User: Which surface of this Micrococcales glyoxalase-like domain-containing protein does my 86-residue minibinder cover?

Target: MAYSFQVVIDSRDPHAQADWWAETLGWTVEPSDEDFIRRMIAEGYATEAETTTHHGVLVWASAQAICPPDQVGDRGRQRFLFQAVPEDKTVKNRVH

Starting binder: SRERYIAEYMMRRHRYYSLRVQLSFFQLTLATAIDRRAALPFSDDERRRALSALMRLSRRMIRILRRQIRRAARQMAYWQRKVEAS

Advisor: It covers a largely hydrophobic patch. The binder's first helix lies across target Y3, F5, V7 and Q78 to F80, reaching E23 to G26. Its second helix meets target W20, W21 and T24. All structures and binding effects here are computed, not measured.

User: What does Y17G do to the binder?

Advisor: It ranks about the same, so the starting design remains the reference, the best so far. Glycine gives up most of the packing on target Y3, and binder H14 loses its hydrogen bond there, suggesting that these contacts are dispensable.

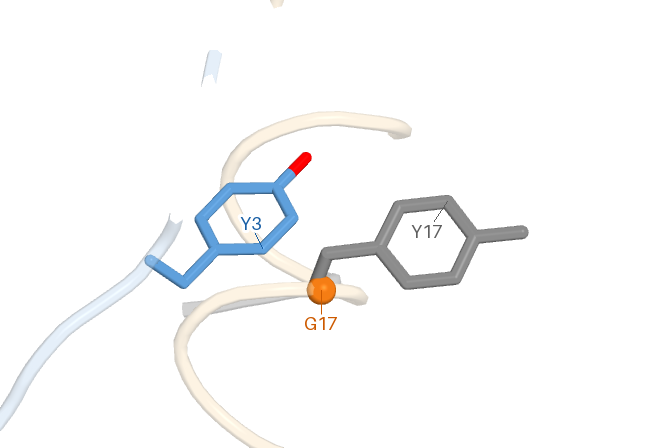
Y17G beside target Y3, with the old side chain gray, the new residue orange and the target blue. Each close-up shows one of several predicted models, with close polar atoms joined by dashes; the text follows the consensus of the predictions, so the two can differ.

User: And Q22D, L28F and A50D together?

Advisor: This mutant ranks far worse. Originally, binder Q22 rests on target F5, L28 grazes target Q78, and A50 sits against target W20 and W21. Burying carboxylates against aromatic rings may be costly, but no reliable pose emerges to confirm that.

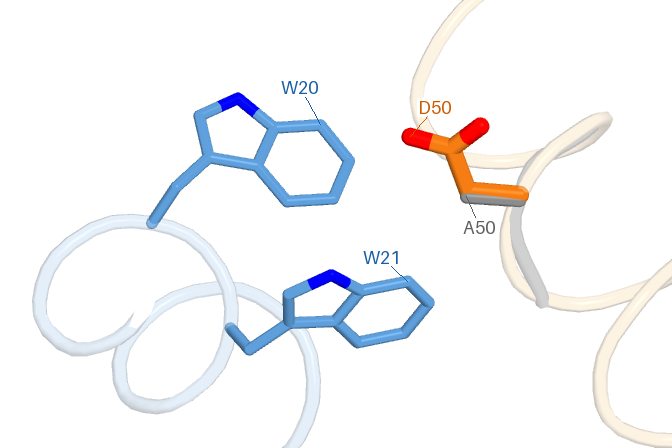
A50D overlaid on the reference pose, near target W20 and W21.

User: What about F25Y?

Advisor: It is predicted to diminish binding sharply. Binder F25 nestles among target F5, V7, Q78, R79 and F80. Tyrosine keeps most of that packing and adds hydrogen bonds to the backbone of target V7 and R79, which perhaps fail to repay the cost of burying its hydroxyl.

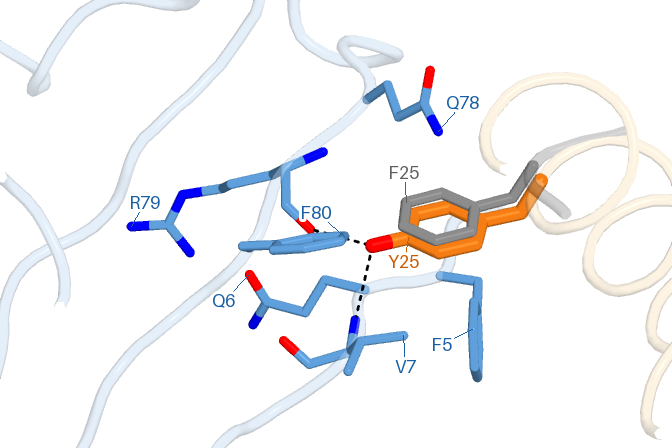
F25Y among target F5, Q6, V7 and Q78 to F80.

User: How do A50S, L51M and L54V fare?

Advisor: They underperform badly in silico. In the reference, these positions meet the target helix carrying W20, W21 and T24. Reshaping them together may spoil the fit, though the mutant cannot be placed with confidence.

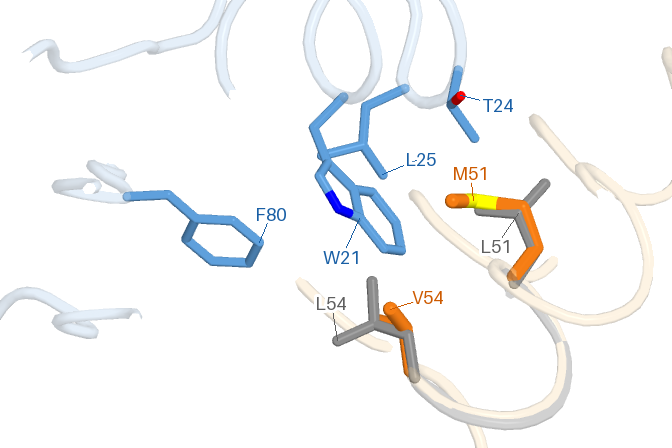
L54V and L51M on the reference pose, with target W21, T24, L25 and F80.

User: What happens with Y17I, L28N and L40A?

Advisor: The mutant ranks better and becomes the reference. Binder I17 still covers target Y3, N28 only brushes target Q78, and loop position 40 has no lasting contact. Binder T32 gains packing on target L25, while contacts elsewhere with target Y3 and G26 lapse. No single mutation can take the credit.

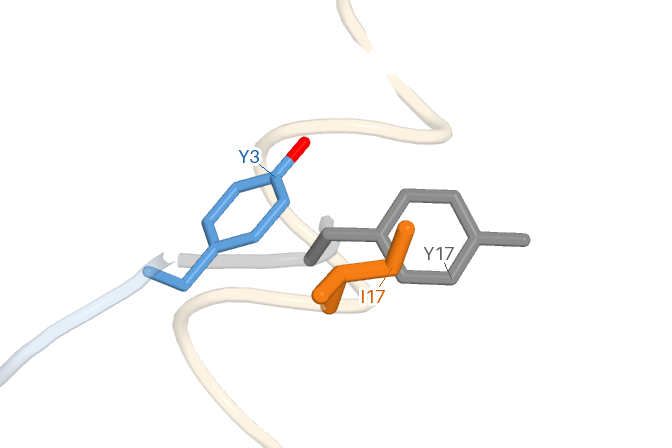
Y17I against target Y3.

User: And F25N, E46R and L57P?

Advisor: Predicted binding diminishes greatly. The pose shifts, and binder N25 abandons target F5, V7 and F80, hydrogen bonding to the backbone of target G76. Binder R46 still meets target W20. Losing the ring is a plausible cause, but proline could also distort the second helix.

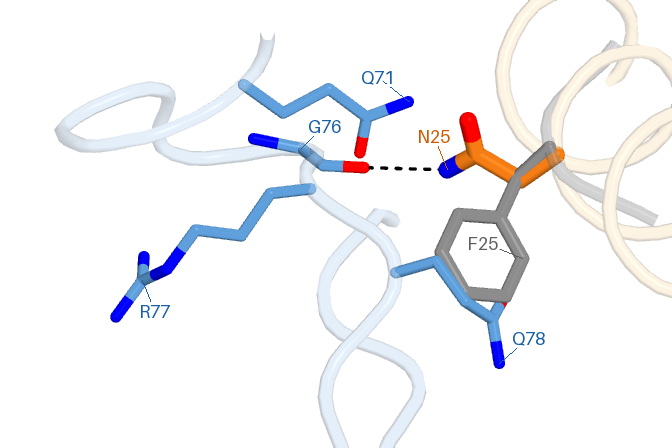
F25N near target Q71 and G76 to Q78, with the old binder overlaid on the new pose.

User: What about T32K, E46S and L54I?

Advisor: These rank far worse, with no dependable pose. Binder T32 and E46 previously lean on target L25 and W20 respectively, while L54 skims target W21, L25 and F80. A charge beside leucine or altered branching at 54 might be responsible.

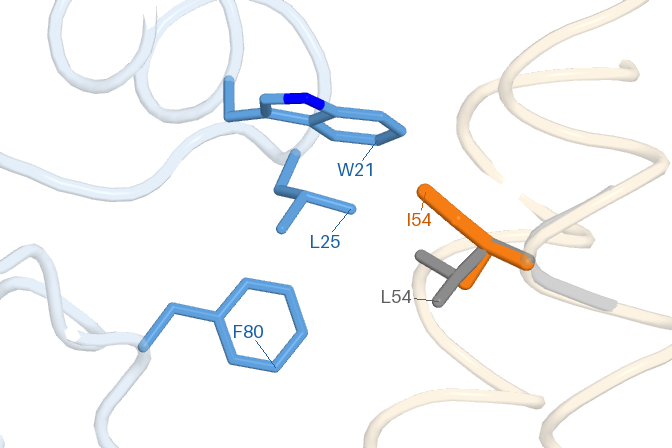
L54I on the reference pose, near target W21, L25 and F80.

User: How about I17Y, R20Q, T32V and Y78R?

Advisor: The combination underperforms in silico. Binder positions 17 and 32 keep their partners, target Y3 and L25, and binder positions 20 and 78 have none. Binder H14 trades its hydrogen bond to target Y3 for packing, but Y17G loses that bond harmlessly, so the contacts leave this unexplained.

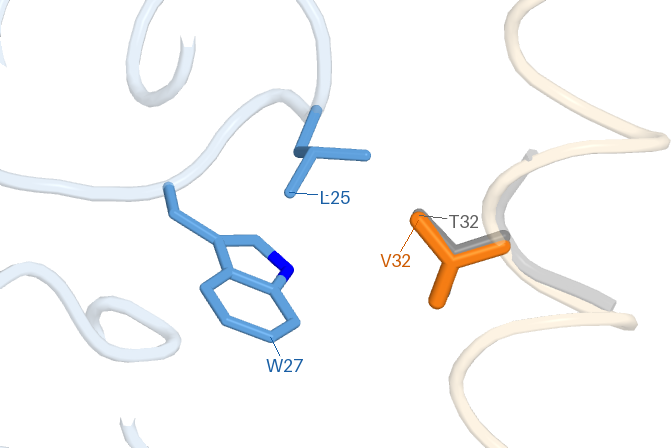
T32V beside target L25 and W27.

User: What does T29V do?

Advisor: It is predicted to boost binding and is carried forward. Threonine only grazes target F80 in the reference, whereas valine packs against target W27 and F80. Replacing a hydroxyl with a methyl probably suits these aromatic neighbours. Binder N28 also gains a hydrogen bond to target Q78.

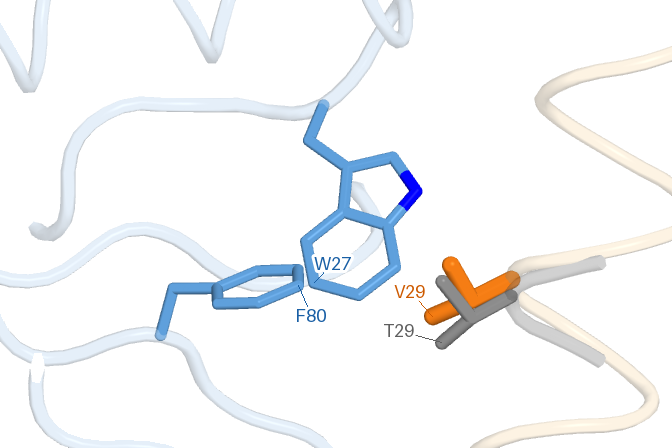
T29V with target W27 and F80.

User: And N28H, V29Q, R36A and L51Y?

Advisor: This mutant ranks far worse and lacks a trustworthy pose. It replaces the binder residues touching target Q78, W27, F80 and T24, including R36, which hydrogen bonds to the backbone of target E23 and T24. Any of these changes could matter.

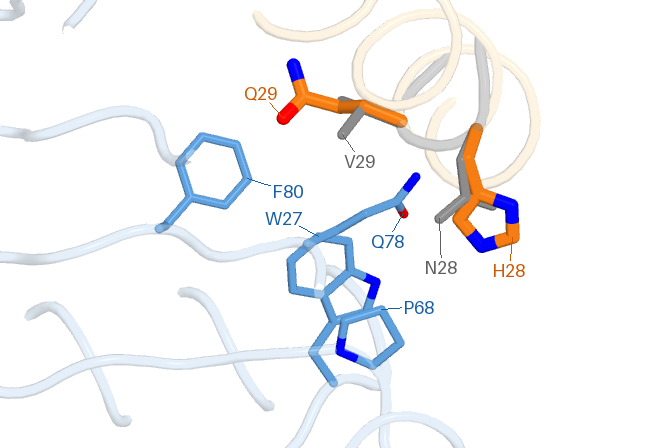
N28H and V29Q on the reference pose, with target W27, P68, Q78 and F80.

User: What about S52A?

Advisor: Predicted binding is essentially unchanged, and the reference stays. Neither serine nor alanine makes a persistent target contact here.

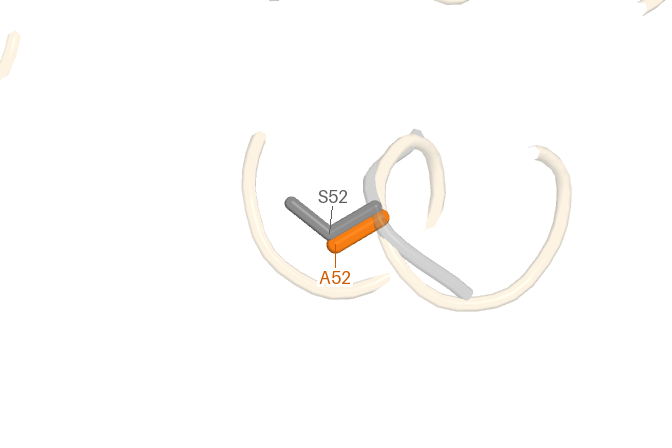
S52A, with no target residue close enough to show.

User: And E46A?

Advisor: It ranks level with the reference and is not kept. Glutamate lies against target W20, which alanine scarcely reaches, so that glutamate contact seems to contribute little.

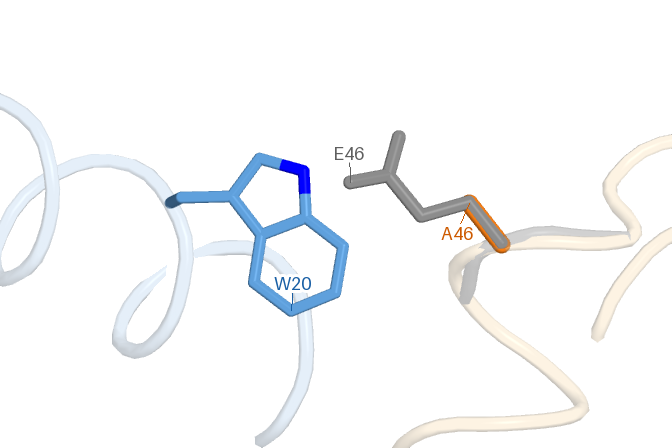
E46A beside target W20.

User: How do I17E, E46D and A50V fare?

Advisor: They rank worse. Binder E17 still touches target Y3 and V50 still meets target W20 and W21, but the shorter D46 loses target W20. Since E46A is tolerated, lost packing alone seems insufficient; charge at 17 or bulk at 50 may contribute.

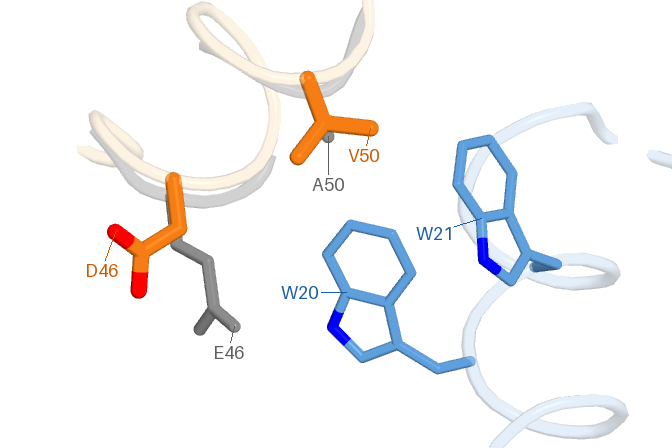
A50V and E46D near target W20 and W21.

User: What does A50S do alone?

Advisor: It performs about equally in silico and is not adopted. Serine is small and preserves the contacts with target W20 and W21. That points to L51M, L54V or their combination with A50S for the earlier triple mutant's drop.

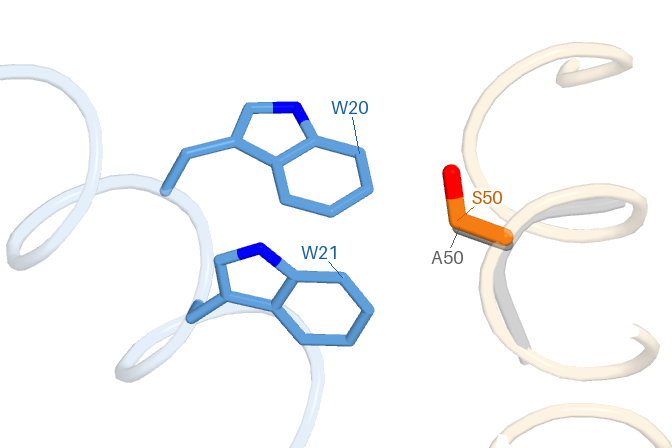
A50S against target W20 and W21.

User: And R36D?

Advisor: A large loss of binding is predicted. Arginine hydrogen bonds to the backbone of target E23 and T24 near a helix end, where exposed carbonyls favor a positive donor. Short, negative aspartate cannot play that role, which may explain its lack of contacts and the changed pose.

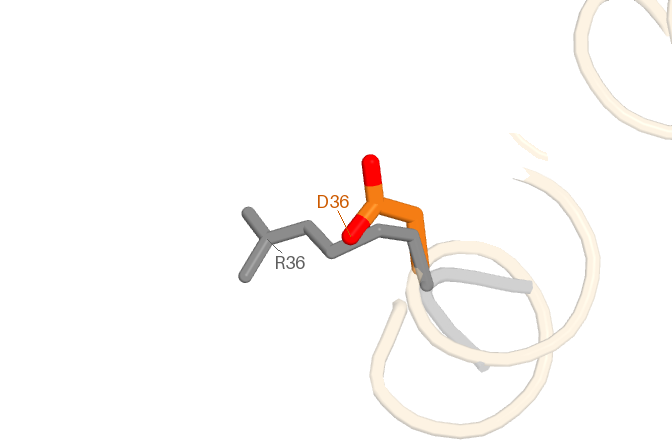
R36D with the old binder overlaid on the new pose and no target residue close enough to show.

User: What about V21R, F25V, F26V and A50S?

Advisor: The mutant underperforms severely in silico and docks differently. Binder F25 and F26 both cover target F5 and V7, whereas V25 moves to target I9 and V26 loses contact. Binder R21 lands near the like-charged target R12, and S50 relocates to target S4. Removing both rings probably unseats the binder.

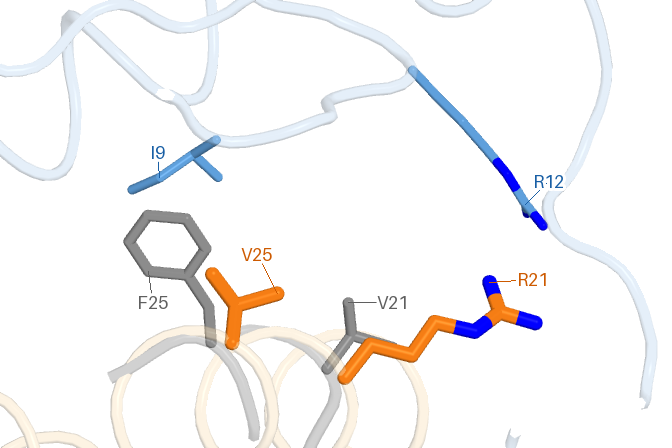
F25V and V21R near target I9 and R12, with the old binder overlaid on the new pose.

User: And E46F, S52A, L65T and A77R?

Advisor: This set outperforms the reference in silico and replaces it. Only position 46 touches the target, and phenylalanine plausibly matches the ring of target W20 better than glutamate does. Binder R47 meanwhile loses a salt bridge to target E23. S52A is neutral alone, but nothing isolates E46F as the cause.

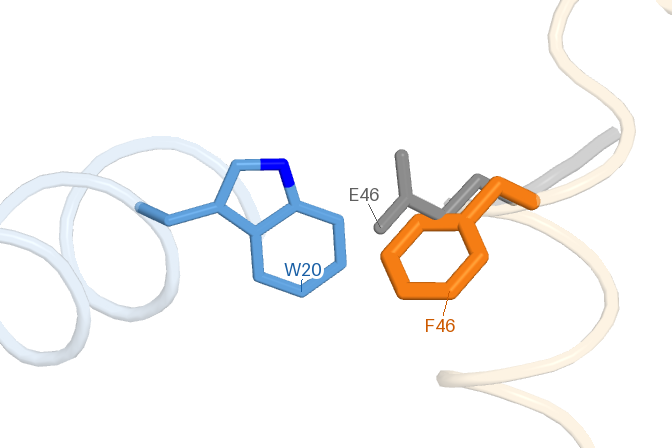
E46F beside target W20.

User: What do V21I, Q22K and F25Y do?

Advisor: They rank far worse. Binder I21 and K22 retain target Y3 and F5 respectively. Binder Y25 again bonds to the target backbone but loses packing on target R79 and F80, while binder V29 and R36 lose packing on target W27 and T24. The single F25Y mutant makes tyrosine the likeliest culprit.

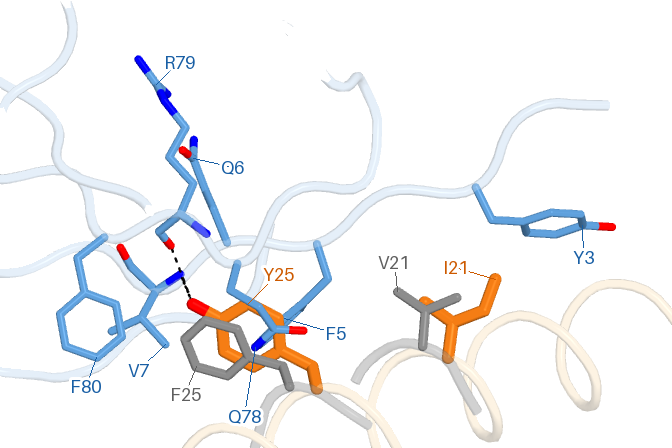
F25Y and V21I among target Y3, F5, V7 and Q78 to F80.

User: Which design is best overall?

Advisor: The one carrying Y17I, L28N, T29V, L40A, E46F, S52A, L65T and A77R. It ranks far better than the start, with a confidently predicted interface.

Final binder: SRERYIAEYMMRRHRYISLRVQLSFFQNVLATAIDRRAAAPFSDDFRRRALAALMRLSRRMIRITRRQIRRAARQMRYWQRKVEAS

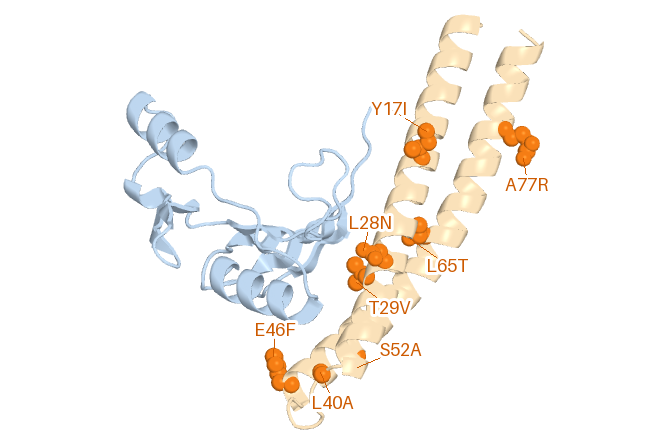
The final complex, with the target pale blue, the binder pale orange and the changed side chains as orange spheres.

User: What does this target want from a binder?

Advisor: The predictions favor a nonpolar centre with polar contacts at its edges. Single mutants give the clearest support to phenylalanine at binder position 25 among target F5, V7 and F80, valine at 29 against target W27 and F80, and arginine at 36 reaching the backbone of target E23 and T24.

Combined mutants suggest, less firmly, keeping binder F26 on target F5 and V7, N28 bonded to target Q78, F46 on target W20, and leucines at 51 and 54. Small alanine or serine suits binder position 50, while 17 and 52 tolerate some change.

The predictions argue against a hydroxyl or a smaller side chain at 25 and against aspartate at 36, and more tentatively against charges facing the hydrophobic patch or proline within a helix. Extra hydrogen bonds in the aromatic centre need not improve predicted binding.